Researcher: The target is a putative bacterial acetyltransferase.

Target sequence: MVCKEGEIRIGDYSNIGTDCALLSETKIEIGRYVFLAGRCYLVAGGNHGFKDRETPIMFQPSLSKGGITVEEDVWLGASVTVLDGVVLGKGTVVGAASLVNRPIPPYSIAYGVPARRVQER

Starting minibinder: SKEEEKEYLKELKNLLEEMKEMEESVKEKAKAHILILDEMLKVSDNPLIKEIKKDLEEFIKELEKKGATEEVTRMLLNINRKEENLPYV

Predicted structure:
């Protein structure tokens, strides 16, 4: 677990698997009864603007998308990556080796690169 | 010490009560993971995926029979270790 400059909160009865990395420039909020299997990577930061063609991307201001929220009762399989701005809705299951780059509604079953909701639970 | 033992027993009671509340949710989520593995099998014939699916099926059966015993909890840990070796799909 790695905290950079932001806040990380983890609710009661949650389990963070081995070798997970939680990198927060703003916030990572993890609810109650959340299970992160091993090697998950949650990155709440590092978003730079790129529409200005005259300024290299790394020098454009970092744009926060509001951090990461993992709502209660979520289960991430091993090696899931979650990017800034994502809200994983209550009761969602994300398959192993997935990349989550946008919010996922509550009670979803999602997987892939990028992760897509394939079913409601 | 007696104080340390008392605190540990309190935490263990809370954990056991938590596991009871979560048992149905754990079974439902394990079934959801099986659905995901079935989707992966449509585009991959990696034998590890089949192995993990079989392990999850057995985990669900044992959880239903025995509850969240140490033995059954260890089954889940072993499943997660196998998942760490899955390639991206």
């Amino acid at each position: 677990m790695v905290c950079k400059e932001g806040e990380i909160r983890i609710g009661d009865y949650s389990n963070i698997g081995t070798d997970c990395a939680l990198l927060s420039e703003t916030k990572i909020e993890i609810g109650r009864y959340v299970f992160l299997a091993g090697r998950c990577y949650l990155v709440a930061g590092g978003n730079h603007g790129f529409k200005d063609r005259e300024t290299p991307i790394m020098f454009q201001p970092s744009l926060s998308k509001g951090g990461i929220t993992v709502e209660e009762d979520v289960w991430l399989g091993a090696s899931v990556t979650v990017l800034d701005g994502v809200v994983l809705g209550k009761g969602t299951v994300v398959g192993a080796a997935s990349l989550v780059n946008r919010p996922i509604p509550p009670y979803s079953i999602a997987y892939g690169v990028p992760a897509r909701r394939v079913q409601e639970r | 010490s007696k104080e340390e033992e008392k605190e540990y027993l309190k935490e263990l009671k809370n954990l056991l009560e938590e596991m009871k509340e979560m048992e149905e949710s754990v079974k439902e989520k394990a079934k959801a993971h099986i659905l995901i593995l079935d989707e992966m099998l449509k585009v991959s014939d990696n034998p590890l995926i089949k192995e993990i699916k079989k392990d999850l099926e057995e985990f669900i059966k044992e959880l239903e029979k025995k509850g969240a015993t140490e033995e059954v909890t260890r089954m889940l840990l072993n499943i997660n270790r196998k998942e760490e070796n899955l390639p991206y799909v």

Modeller: The structures are modelled, so every effect on binding is a prediction rather than a measurement.

Researcher: Does the binder variant with Glu21Lys and Val26Pro show enhanced affinity over the starting design?

Modeller: No, predicted affinity is diminished, so the start remains the baseline. Glu21 only grazes target Tyr33, as Val26 does target Trp75, and the variant cannot be placed reliably. Proline may disrupt the binder's second helix, but the two swaps are not separated.

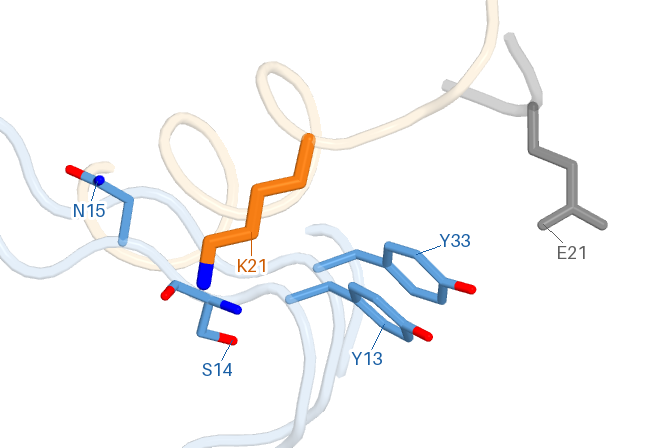
Glu21Lys laid onto the earlier pose, with the old side chain gray, the new one orange and target residues, including Tyr13 and Tyr33, blue. Throughout, dashed lines are the polar contacts of just the one model drawn; the discussion ignores those that don't recur across predictions.

Researcher: Weaker or stronger: the binder with Lys10Arg and Glu18Met?

Modeller: Stronger, by prediction, and both swaps enter the baseline. In the first helix, Arg10 hydrogen-bonds to the backbone of target Ile16, where lysine has no steady partner. Met18 extends packing from target Tyr33 to Phe35, an aromatic patch that plausibly prefers a nonpolar neighbour. Either swap could be responsible.

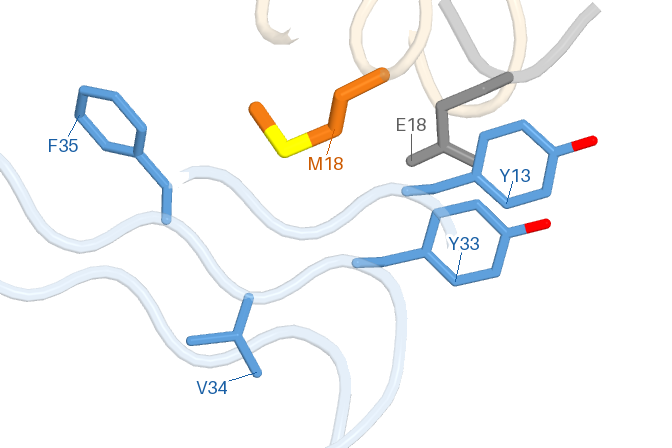
Glu18Met beside target Tyr33 and Phe35, with the old binder laid onto the new pose.

Researcher: Does Tyr88Trp reduce how well the binder holds onto the target?

Modeller: Yes, the predicted hold is greatly reduced. Tyr88, in the binder's tail, rests on target Ala97 and Val113. The larger tryptophan may not fit, though there is no dependable pose to confirm that.

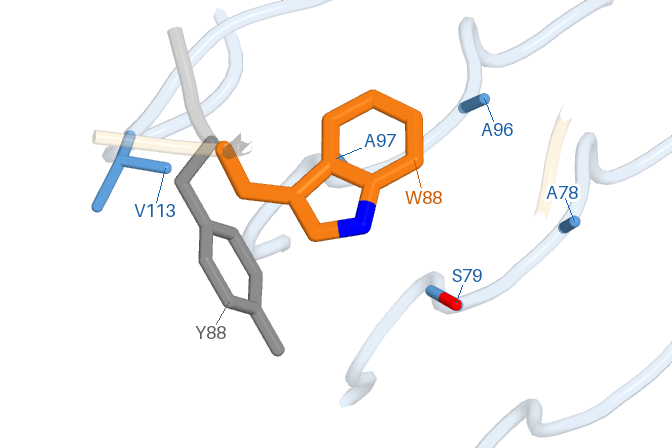
Tyr88Trp laid onto the earlier pose, near target Ala97 and Val113.

Researcher: Do Ser25Arg and Glu28Lys make the association less stable?

Modeller: Yes, far less stable in the model. In the second helix, Ser25 hydrogen-bonds to target Asp73, and Glu28 brushes target Arg121. The variant's placement is uncertain, but added positive charge near that arginine may be unfavourable.

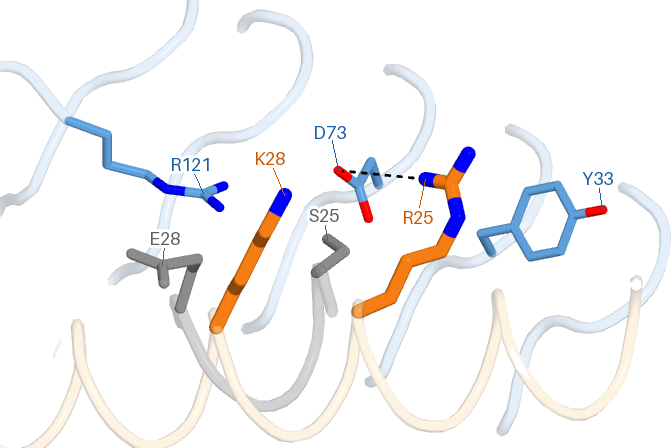
Ser25Arg and Glu28Lys with target Tyr33, Asp73 and Arg121.

Researcher: Does Tyr88Pro enhance affinity over the baseline?

Modeller: Yes, predicted affinity is enhanced, and the swap is kept. Proline retains tyrosine's contact with target Ala97 but gives up target Val113. The contacts alone don't explain the gain; proline may usefully stiffen the tail.

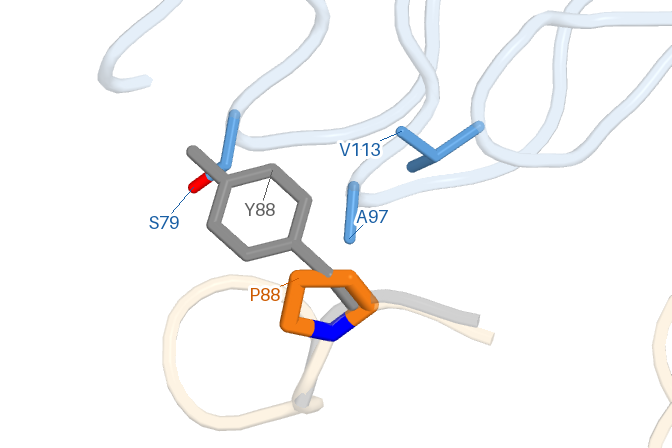
Tyr88Pro with target Ser79, Ala97 and Val113.

Researcher: Is binding weaker or stronger with Glu83Ile?

Modeller: Much weaker, as computed. Glu83, in the fourth helix, hydrogen-bonds to the backbone of target Ala78 and lies against target Ala96. Isoleucine touches that same Ala78 but its side chain cannot hydrogen-bond, which probably costs the binder an anchor.

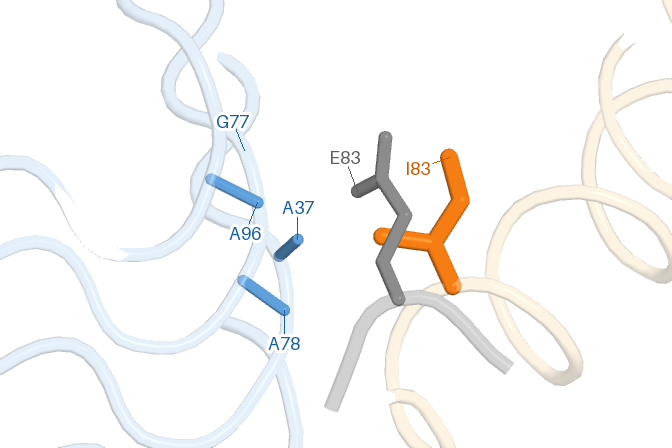
Glu83Ile with target Ala78 and Ala96.

Researcher: Does Met22Lys loosen the binder's hold?

Modeller: No, the predicted hold becomes far firmer, and Lys22 joins the baseline. Both side chains lean on target Tyr33 from a binder loop. Elsewhere, binder Leu15, Met18 and Leu76 gain contacts with target Asn15, Ser14 and Phe35 respectively, so the benefit may come from better seating of the helices.

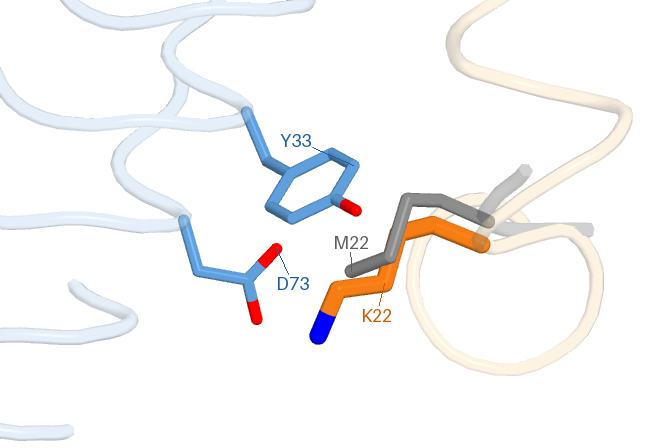
Met22Lys with target Tyr33 and Asp73.

Researcher: Do His33Gln and Glu39His destabilize the association?

Modeller: No, the modelled association becomes more stable, and both second-helix swaps carry forward. Gln33 stays against target Trp75 and Val93, trading histidine's hydrogen bond to that tryptophan for one to the backbone of target Val94. His39 keeps target Tyr111 and also reaches Val118. Neither swap can be credited alone.

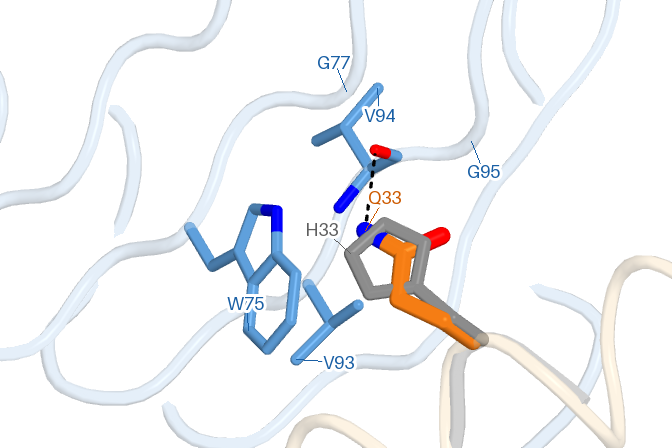
His33Gln with target Trp75, Val93 and Val94.

Researcher: Does the variant with Lys29Gln and Pro88Gln show enhanced affinity?

Modeller: No, computed affinity is diminished. Gln29 preserves the hydrogen bond to the backbone of target Asp73 but, being neutral, loses lysine's salt bridge to it. Gln88 adds contact with target Val113. Losing either the charge or proline's rigidity could account for the decline.

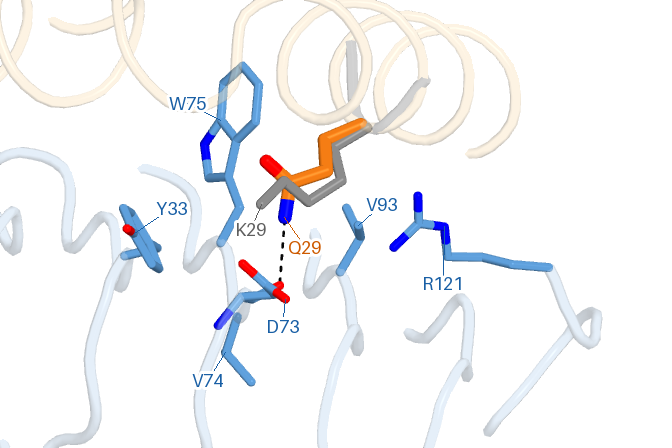
Lys29Gln with target Asp73, Trp75 and Val93.

Researcher: Weaker or stronger with Glu21Lys and Ser25Asp?

Modeller: Neither: predicted binding is about the same, and the baseline stands. Lys21 lies against target Tyr13 and Tyr33 just as glutamate does. Asp25 replaces serine's hydrogen bond to target Asp73 with a close approach of like charges, perhaps offset by its new salt bridge to target Arg121.

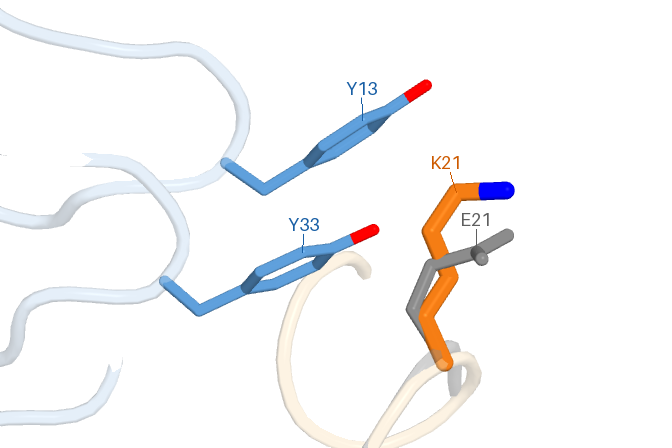
Glu21Lys with target Tyr13 and Tyr33.

Researcher: Do Leu15Tyr and Glu28Ser reduce the hold on the target?

Modeller: Yes, the modelled hold is reduced. Tyr15 keeps leucine's partners, target Asn15 and Phe35, and Ser28 gains a hydrogen bond to target Arg121. However, binder Met18 leaves target Ser14 and binder Asn80 leaves target Phe35, so the bulkier ring may be disturbing nearby packing.

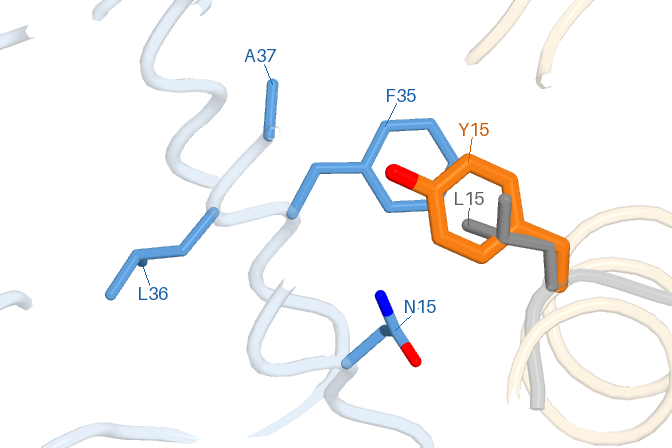
Leu15Tyr with target Asn15 and Phe35.

Researcher: Is the association less stable with Glu84Asp and Val89Asp?

Modeller: Yes, it is predicted to be much less stable. Glu84 packs and forms a salt bridge with target Arg39, whereas the shorter aspartate bonds to it only through its own backbone. Binder position 89 hardly meets the target either way. Lost reach is a plausible cause, though it is not isolated.

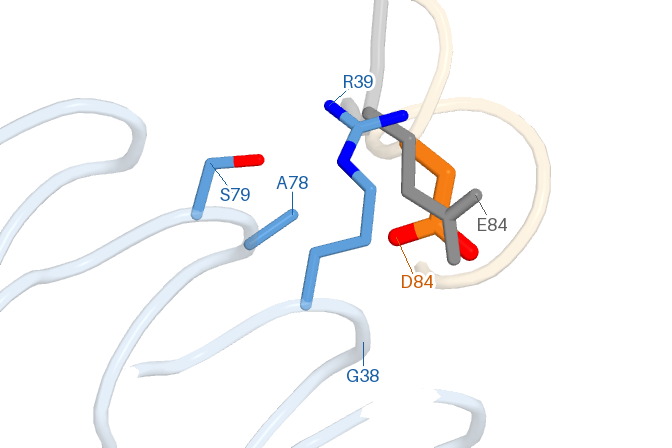
Glu84Asp with target Gly38 and Arg39.

Researcher: Is affinity enhanced by Ile36Glu and Pro88Leu?

Modeller: No, expected affinity falls sharply, and no trustworthy pose emerges. Ile36 sits in a largely nonpolar patch that includes target Val93, Ile109 and Tyr111, where burying a charge is probably costly. Replacing the proline beside target Ala97 may also contribute.

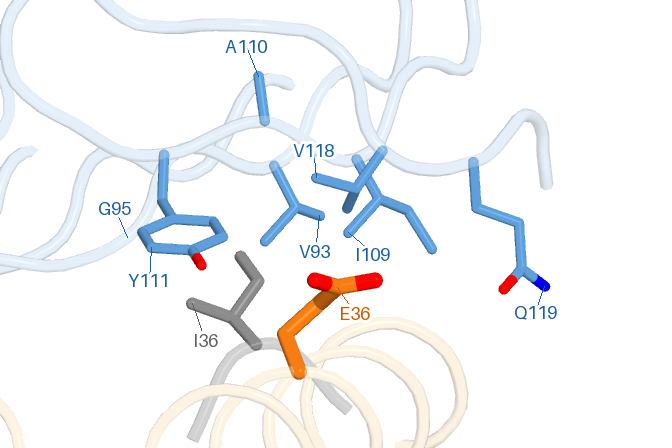
Ile36Glu laid onto the earlier pose, near target Val93, Ile109 and Tyr111.

Researcher: Weaker or stronger: the binder with Gln33Phe?

Modeller: Far weaker in the prediction. Phenylalanine still meets target Trp75 and Val93 and adds Gly77, but it cannot hydrogen-bond to the backbone of target Val94. Binder Ala30 also loses touch with that tryptophan. This site seems to prefer a polar group, which both histidine and glutamine offer.

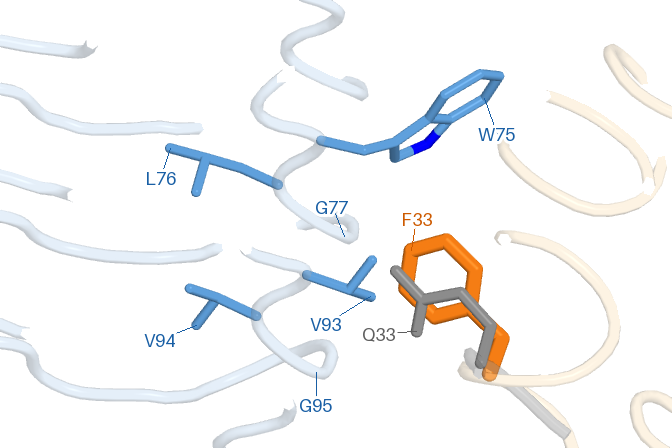
Gln33Phe with target Trp75, Gly77, Val93 and Val94.

Researcher: Do Lys22Arg and Glu84Gln weaken the hold?

Modeller: No, the predicted hold is essentially unaffected, and neither is kept. Arg22 stays on target Tyr33 and adds a salt bridge to target Asp73. Gln84 loses the bridge to target Arg39 but still lies against it. The effects may cancel, or length may matter more than charge at binder position 84.

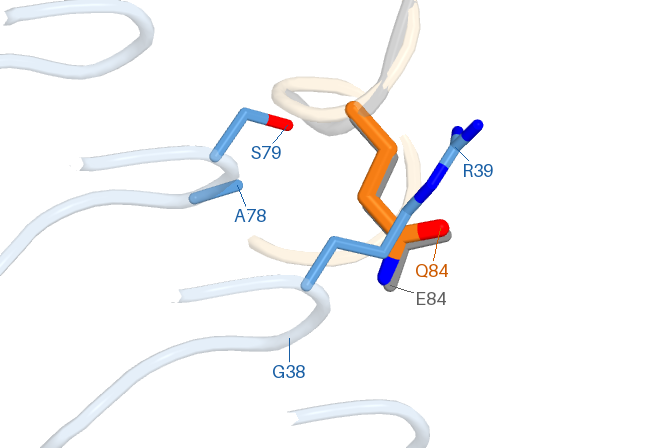
Glu84Gln with target Gly38 and Arg39.

Researcher: Does Pro87Ala make the association less stable?

Modeller: No, computed stability is about the same, so the baseline stays. Either residue only skims target Ala97, suggesting that this tail position contributes little.

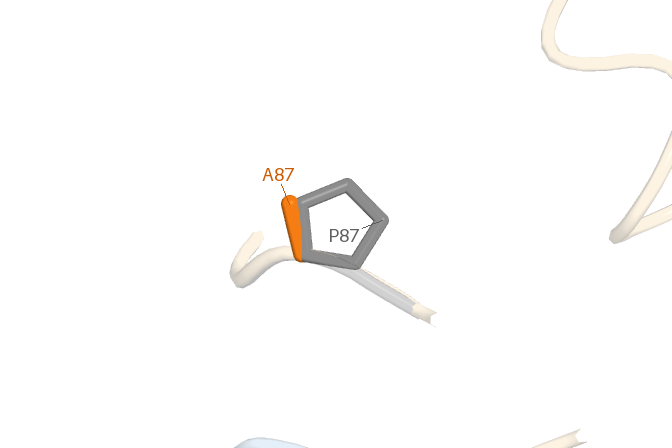
Pro87Ala, with no target residue close enough to be drawn.

Researcher: Does the Ala30Phe variant show enhanced affinity?

Modeller: No, predicted affinity is greatly diminished. Ala30 sets its small methyl group against target Trp75. A phenyl ring probably crowds that spot, although the variant's position is too uncertain to show it.

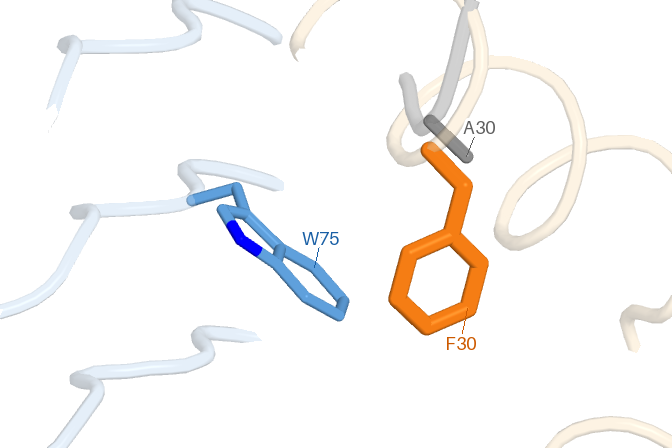
Ala30Phe with target Trp75.

Researcher: Is the binder weaker or stronger with Glu11Ala and Lys29Asn?

Modeller: Much weaker, as modelled. Ala11 cannot make glutamate's hydrogen bonds to target Asn15 and Thr18. Asn29 keeps target Trp75 and bonds to target Arg121, but loses lysine's grip on target Asp73. Polar anchors on two helices disappear together, so their shares are unclear.

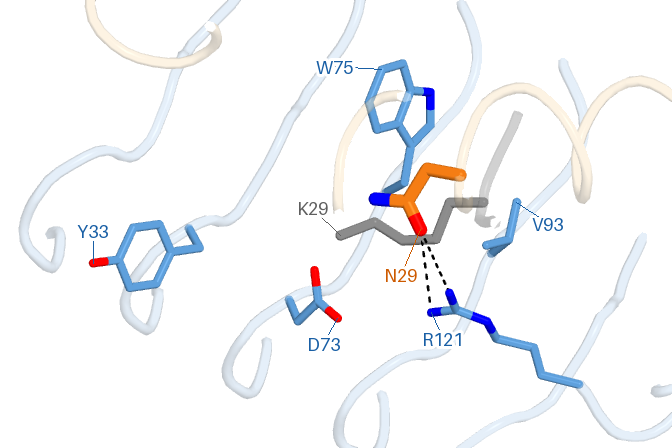
Lys29Asn with target Asp73, Trp75 and Arg121.

Researcher: Do Leu15Tyr and Ala32Phe reduce how well the binder holds on?

Modeller: Yes, the predicted hold drops steeply. Phe32 keeps alanine's contacts with target Val93 and Ile109 and reaches Arg121. Tyr15 retains target Phe35 but leaves Asn15, while binder Arg10 and Glu11 lose hydrogen bonds to target Ile16 and Asn15. The combined bulk may dislodge the first helix.

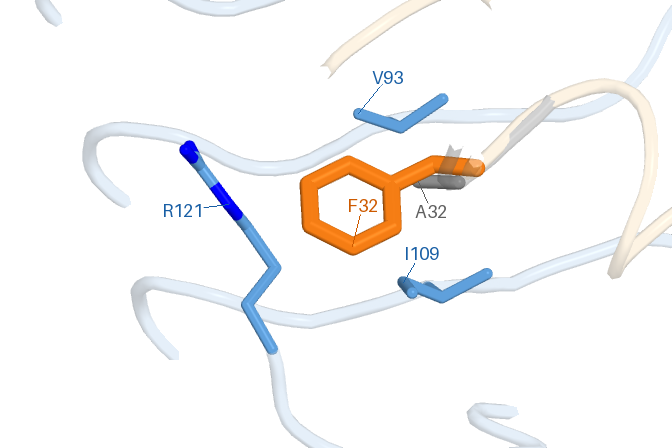
Ala32Phe with target Val93, Ile109 and Arg121.

Researcher: Which design comes out best overall?

Modeller: The one carrying Lys10Arg, Glu18Met, Met22Lys, His33Gln, Glu39His and Tyr88Pro. It is predicted to bind far better than the start, with a confidently modelled interface.

Its sequence: SKEEEKEYLRELKNLLEMMKEKEESVKEKAKAQILILDHMLKVSDNPLIKEIKKDLEEFIKELEKKGATEEVTRMLLNINRKEENLPPV

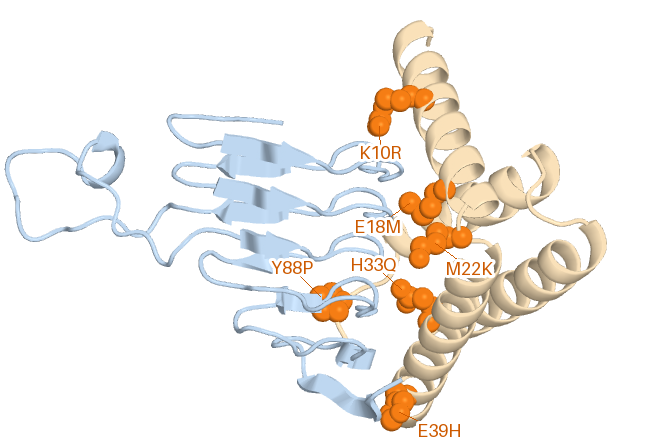
The final complex, with the target pale blue, the binder pale orange and side chains that differ from the start as orange spheres.

Researcher: What does this target want from a binder?

Modeller: The predictions favour close nonpolar packing: binder Ile36 on target Val93, Ile109 and Tyr111, small alanines at binder positions 30 and 32, and binder Leu15 and Met18 around target Phe35.

They also favour polar side chains long enough to reach their partners. Binder Arg10 and Glu11 bond to the target loop from Asn15 to Thr18, while binder Lys29 pairs with target Asp73. Binder Gln33 and Glu83 bond to the target backbone, and binder Glu84 reaches target Arg39. In the binder's loops, lysine is preferred to methionine at position 22, and proline to an aromatic ring at 88.

They argue against large rings at binder positions 30, 33 and 88, and against a nonpolar replacement for Glu83. Less certainly, because the evidence comes from paired swaps, they discourage charge at 36, extra bulk at 15 and 32, proline at 26, positive charges at both 25 and 28, and shorter side chains at 11, 29 and 84.